Side-chain swaps in a nanobody against a NUDIX hydrolase

The target is a NUDIX hydrolase, or possibly one domain of it, from the Burkholderia cepacia complex. The site combines a helical surface of nonpolar and charged residues with a nearby strand and loops. All structures and binding changes here are computed by a model, and none is measured.

Target: MKERATVLCRRGDRILLVARLNARWALPGGKPRPGEPLRDAARRELLEETGLVCGHARHLFRIAGAHKLHHVFLADIAPDAIARPMNEIAHCAWIDAESLGSLNCSQPTPLIVELAFDWLRQPHLVPGVADLDVFAGIAA

Starting nanobody: EVQLVESGGGLVQAGGSLRLFCAASGFTVSDYTMAWLRQAPGKRREWVALISRGGYINYADSVKDRFTISRDNAKNTVSLQMNSLKPEDTAIYFCARFSVSSRSLWGQGTQVTVSS

Computed backbone of the complex, before any changes:
């Protein structure tokens, strides 16, 4: 299964989505180059698609999509940075995460966002299972 | 009161099948992303299968083509059909509800044991 760096940019309850012309909305991201660490791919794809500079990309979890293994990263971006559609991206939008069900999204995107918000609300794992994590794609 | 209760676990021989059920009360399963996760002794809890509000289904690679998640809206249940079971499928299986706006909800789990 091919791997993808998938990038979550969050401002409160809103997240950044991108779309190619006439395509479904998705999280920013892409395939790593040969030899490129997935964290670096996350930062590069975000810059190439939106112009956003990522200070740190924290790996949250991984999840299998239909054809790709998504490595989900939380991007550390300036609170006032402006996303612009670049390269093959026609649209960028900050979308209320609760509204994703009403948007024409790629199939894994709403699920990835739901899992990411749940992950971020869990500052610690439930006692008794703290070392056990379904999202164990957290790289050191 | 919202609650998830798993059932259908037990002892089965390798190559056998089991069907797990997750009964929900206090909410409608089709309004949420519902999932099965599992935790083997001494291992991290791992994701198994999920079904979204819109019916999108996704599986962990280790169970793809052997397990089937489904939703029965009339009974307000989610189930997991597990075929071709292997000893490495031995775990406590949990049903969970996920939402962007609220914390995840978990059942107590049901034990599945696959003997060689």

Numbering is sequential along each chain, without an antibody scheme. Swaps always belong to the binder, and each trial modifies the incumbent, the best design so far.

Trial 1. Would the model prefer S102H/R103Y in CDR3 over the starting design?

Result: No, the incumbent is predicted to bind better. Binder Ser102 hydrogen-bonds through its backbone to target Arg121, while binder Arg103 only grazes Asp118 and Arg121. Two rings may be awkward here, but the variant has no reliable pose to show it.

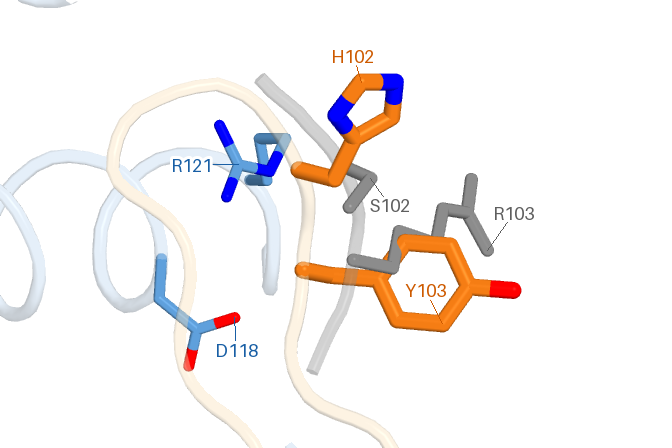
S102H/R103Y overlaid on the earlier pose near target Asp118 and Arg121, with old side chains gray, new ones orange and target residues blue. Here and below, any dashes link polar atoms that lie close in one sampled model; the text goes by what most predictions agree on, which may be fewer bonds.

Trial 2. Is the interaction likely to be reinforced by S102E/R103P?

Result: No, it is predicted to be undermined. The model cannot place this variant confidently either. Proline restricts the backbone and might disturb the neighboring bond to target Arg121.

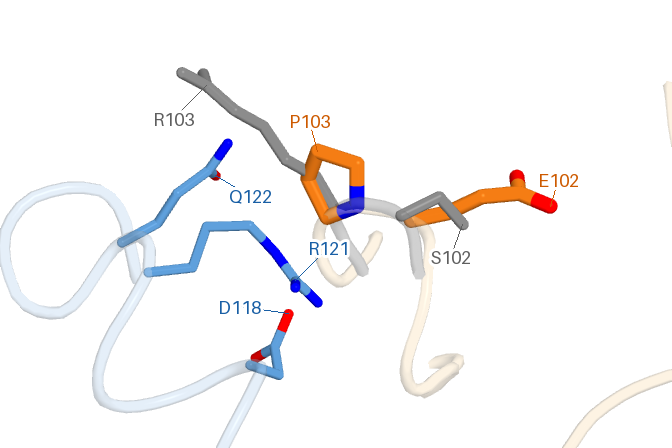
R103P/S102E near target Asp118, Arg121 and Gln122.

Trial 3. How does L50V/S101K compare with the incumbent in affinity?

Result: It is predicted to outperform the incumbent and replaces it. In CDR3, Lys101 trades serine's hydrogen bonds to target Glu98 for salt bridges with Glu98 and Asp13, a plausible gain from matching charges. In CDR2, the smaller Val50 still rests against target Leu111. The pose shifts, and binder Thr33 loses its packing on Leu111.

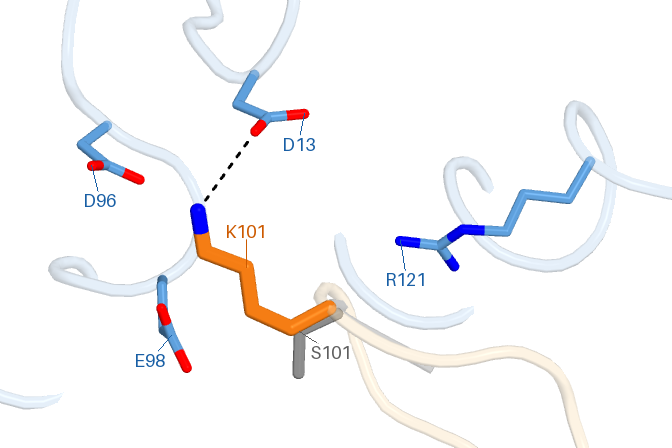
S101K with target Asp13, Asp96, Glu98 and Arg121.

Trial 4. Does V50L/R53S in CDR2 weaken binding?

Result: Yes, the model predicts that it does. The swaps restore leucine at a position facing target Leu111 and remove an arginine at the fringe of target Glu114. Losing positive charge near that acid may matter, but no dependable pose emerges.

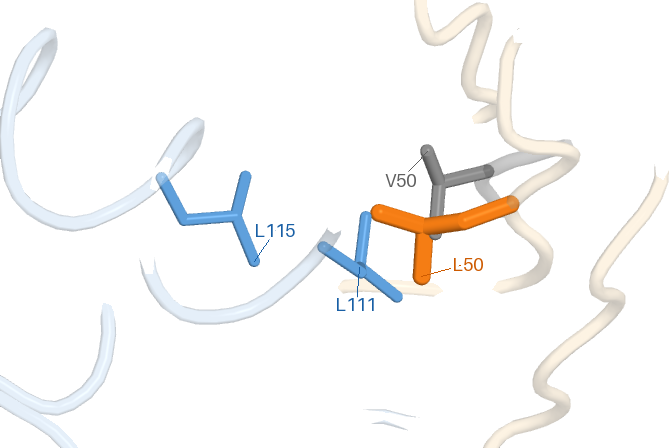
V50L beside target Leu111 and Leu115.

Trial 5. What happens to affinity when N58T/F98V/V100L is introduced?

Result: Predicted affinity rises sharply, and this becomes the incumbent. Val98 lies against target Glu114, Leu115 and Asp118, where phenylalanine packed only on Asp118. Leu100 keeps valine's contacts with target Ala97, Glu114 and Phe117 and reaches Glu98 and Val113 too. In CDR2, Thr58 preserves asparagine's hydrogen bond to the backbone of target Ala64 and its packing on Ile63.

The binder shifts, bringing its framework residues Leu37, Gln39 and Arg44 against target Leu125, Val126 and His59, respectively, while its Ser104 gives up a backbone bond to Asp118. Less bulk at 98 and more reach at 100 may seat CDR3 better, though no swap can be credited alone.

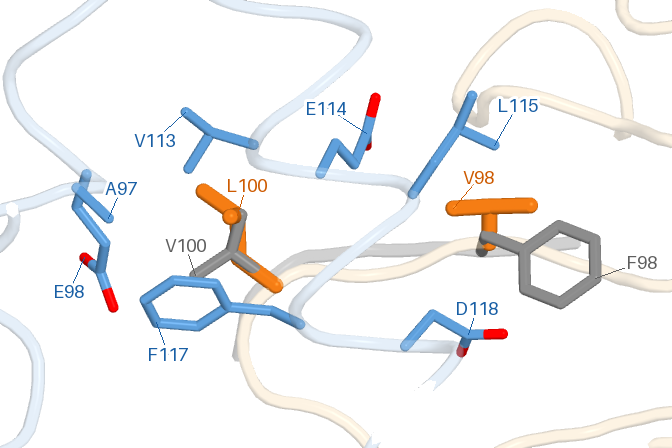
V100L/F98V among target Ala97, Glu98, Val113, Glu114, Leu115, Phe117 and Asp118.

Trial 6. Would V98L/L100G be preferred over the incumbent?

Result: No, the incumbent is predicted to bind far better, and the variant's placement is uncertain. Glycine removes the side chain covering target Ala97, Val113 and Phe117 and probably loosens the loop. Leucine at 98 may also crowd the helix.

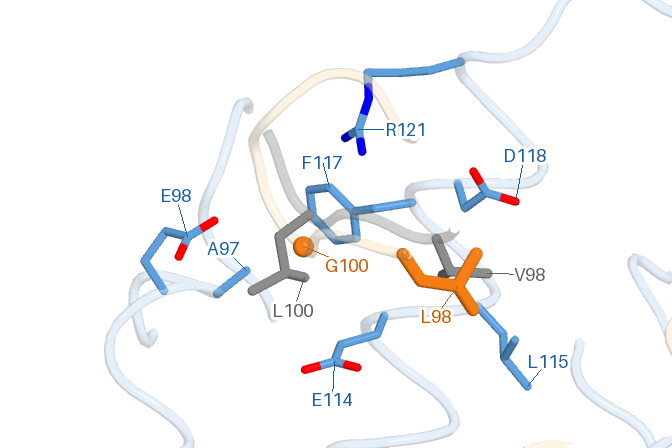
L100G/V98L near target Ala97, Glu114, Leu115, Phe117 and Asp118.

Trial 7. Is Y56M/T58E in CDR2 likely to reinforce the interaction?

Result: No, it is predicted to undermine it severely, leaving no trustworthy pose. Flexible methionine replaces the ring resting on target Leu111. Glutamate brings a charge to threonine's place beside nonpolar target Ile63, where shedding water could be costly.

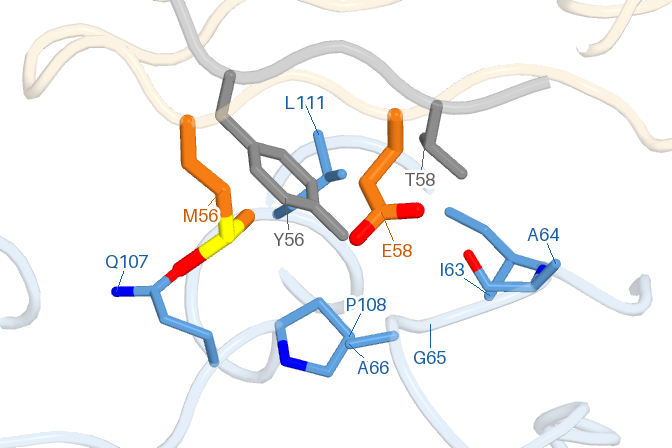
Y56M/T58E near target Ile63, Ala64, Gln107 and Leu111.

Trial 8. How does V50L/V98F/K101S, a return to starting residues, compare with the incumbent?

Result: It falls far short in predicted affinity. Leu50 exchanges target Leu111 for Ile63, Phe98 loses target Glu114, and Ser101 merely brushes target Glu98, with no salt bridge. The pose moves and sheds the framework contacts gained in trial 5, despite new ones to target Ala66, Asp118 and Gln122. Evidently Thr58 and Leu100 are not enough to hold the modelled arrangement.

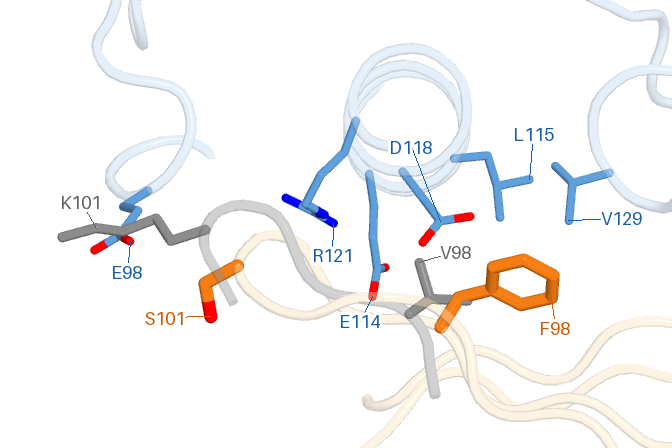
V98F/K101S with target Glu98, Glu114, Leu115, Asp118 and Arg121.

Trial 9. Does K101N/S104Y in CDR3 weaken binding?

Result: Yes, greatly, according to the model, which finds no convincing pose. Neutral asparagine cannot form lysine's salt bridge with target Glu98. Binder Ser104 hydrogen-bonds to both the backbone and side chain of target Asp118, a close fit that tyrosine probably cannot copy.

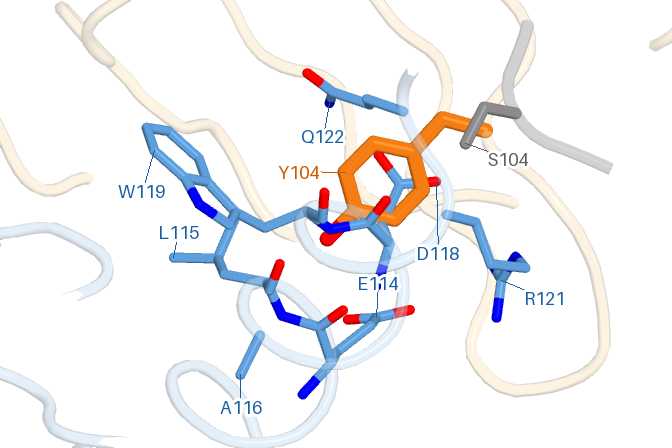
S104Y overlaid on the earlier pose near target Asp118, Trp119, Arg121 and Gln122.

Trial 10. What happens to affinity with T58D/K101R?

Result: Predicted affinity falls steeply, and the pose is unresolved. Arginine keeps the positive charge facing target Glu98, though in a different shape. Aspartate puts an acid beside target Ile63, as in trial 7, making it a plausible but unproven culprit.

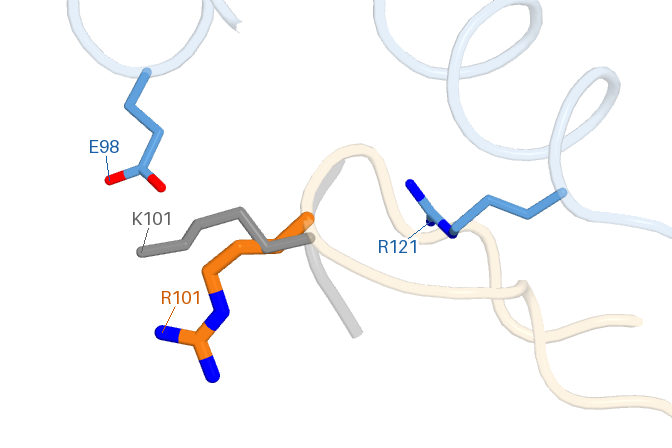
K101R overlaid on the earlier pose near target Glu98 and Arg121.

Trial 11. Would T58E/L100Y/S104Y be preferred over the incumbent?

Result: No, the incumbent is expected to bind far better. The acid returns beside target Ile63, and large rings replace the leucine against target Phe117 and the serine bonded to target Asp118. Any of these could disrupt the fit, and no credible pose distinguishes them.

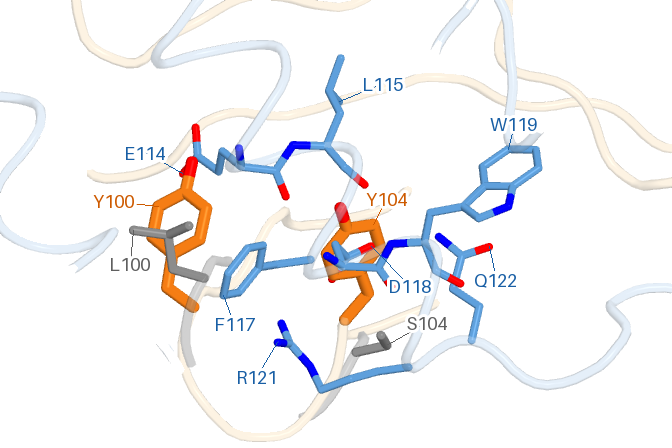
L100Y/S104Y overlaid on the earlier pose near target Glu114, Phe117, Asp118 and Gln122.

Trial 12. Is the interaction likely to be reinforced by T33D/V98L?

Result: No, it is predicted to suffer badly, with no settled pose. Thr33 in CDR1 hydrogen-bonds to target Glu114, which an aspartate would be expected to repel. Leu98 appears again, as in trial 6, but is never tested alone.

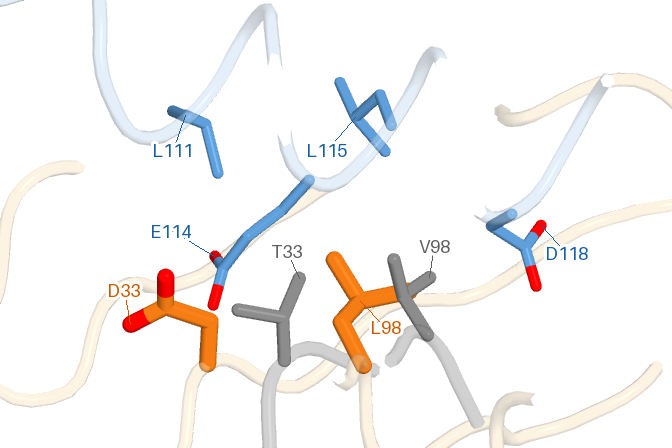
V98L/T33D near target Leu111, Glu114, Leu115 and Asp118.

Trial 13. How does Y59V/S102E compare with the incumbent?

Result: It comes out ahead in predicted affinity and is carried forward. The contacts do not explain why: Val59 in CDR2 skims target Ala64 as tyrosine did, and Glu102 keeps the backbone bond to target Arg121. Its charge may suit that arginine, although no salt bridge appears. Glu102 also featured in trial 2, so its companion swap or the surrounding sequence seems to matter.

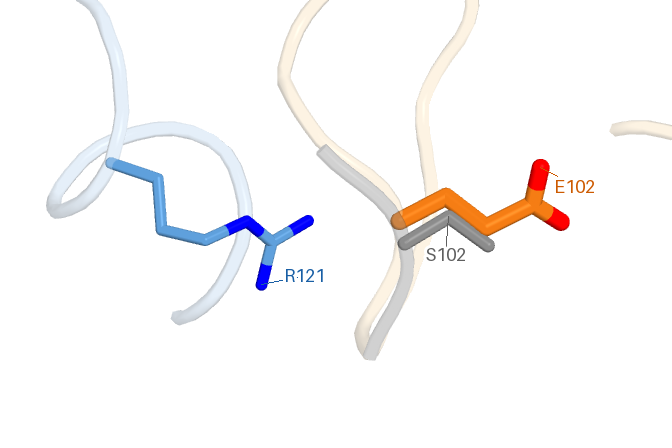
S102E beside target Arg121.

Trial 14. Does V98Y/S99Y/E102Q in CDR3 weaken binding?

Result: Yes, the predicted loss is large. Tyr98 touches the same target residues as valine, but Tyr99 loses serine's backbone bonds to target Asp118 and Arg121, and Gln102 loses the bond to Arg121. As the pose shifts, binder Leu37 leaves target Trp119 and binder Arg44 loses its bonds to target His59, despite gains at target Pro108 and Asp118. The added bulk probably displaces the loop, showing how side-chain swaps can cost backbone bonds.

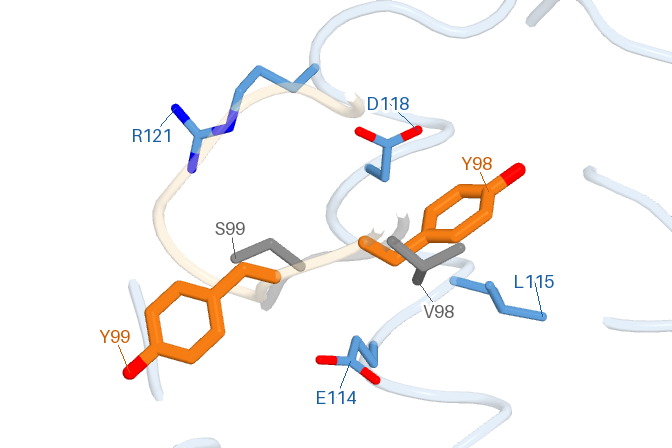
V98Y/S99Y with target Glu114, Leu115, Asp118 and Arg121.

Trial 15. What happens to affinity when Y56T/S104K is introduced?

Result: Predicted affinity drops heavily, and the model cannot dock the variant reliably. Threonine lacks tyrosine's reach across target Gln107 and Leu111. Lysine complements target Asp118 in charge but may be too long to reproduce serine's hydrogen bonds.

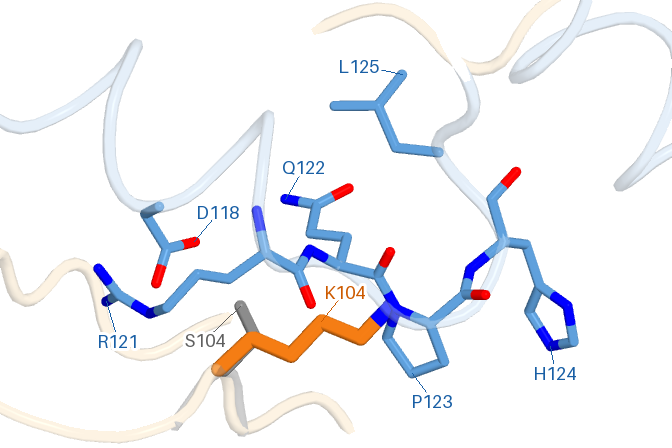
S104K overlaid on the earlier pose near target Asp118, Arg121 and Gln122.

Trial 16. Would V50I/T58L/L100M be preferred over the incumbent?

Result: No, the incumbent is predicted to bind far better, and the variant lacks a clear pose. Isoleucine adds bulk against target Leu111 and Leu115, leucine removes the hydroxyl near target Ala64, and methionine reshapes the contact with target Phe117. Nonpolar character alone appears insufficient.

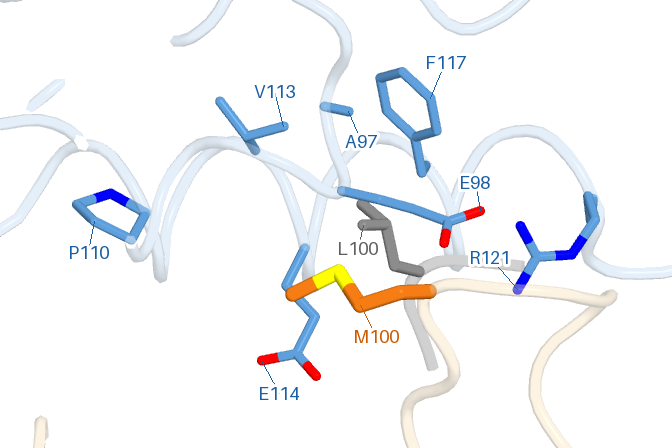
L100M overlaid on the earlier pose near target Ala97, Val113, Glu114 and Phe117.

The best design is that of trial 13, carrying L50V/N58T/Y59V/F98V/V100L/S101K/S102E. It is predicted to bind far better than the start, with a confidently modelled interface.

Final nanobody: EVQLVESGGGLVQAGGSLRLFCAASGFTVSDYTMAWLRQAPGKRREWVAVISRGGYITVADSVKDRFTISRDNAKNTVSLQMNSLKPEDTAIYFCARVSLKERSLWGQGTQVTVSS

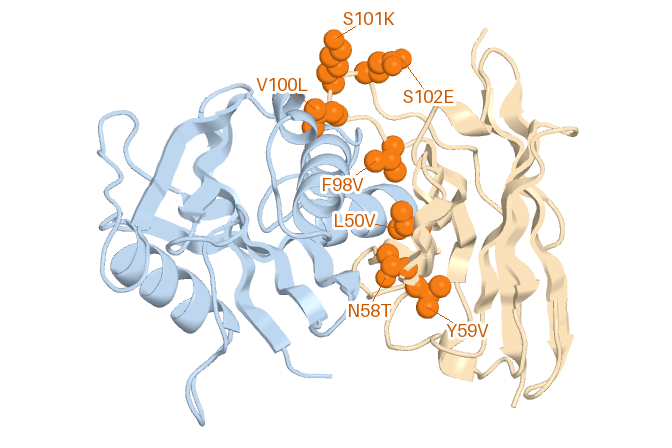
The final complex, with the target pale blue, the binder pale orange and side chains that differ from the start as orange spheres.

The predictions favor a CDR3 fitted closely to the target's helical surface: compact Val98 against Glu114, Leu115 and Asp118, and longer Leu100 over Ala97, Val113 and Phe117. They favor Lys101 opposite target Glu98 and small serines at 99 and 104 bonding to target Asp118, with the backbone at 99, 100 and 102 engaging target Arg121.

Elsewhere, the favored binder offers Thr33 to target Glu114, small nonpolar Val50 and aromatic Tyr56 to Leu111, and neutral, polar Thr58 to Ile63 and Ala64. Its framework contributes too: Leu37, Arg45 and Trp47 meet target Trp119, Arg44 bonds to target His59, and Asp61 pairs with target Arg62.

The predictions disfavor acids at binder positions 33 and 58, extra bulk at 50, 98, 99 and 104, and replacing Tyr56, Leu100 or Lys101. Because every trial combines swaps, these preferences for single positions remain inferences.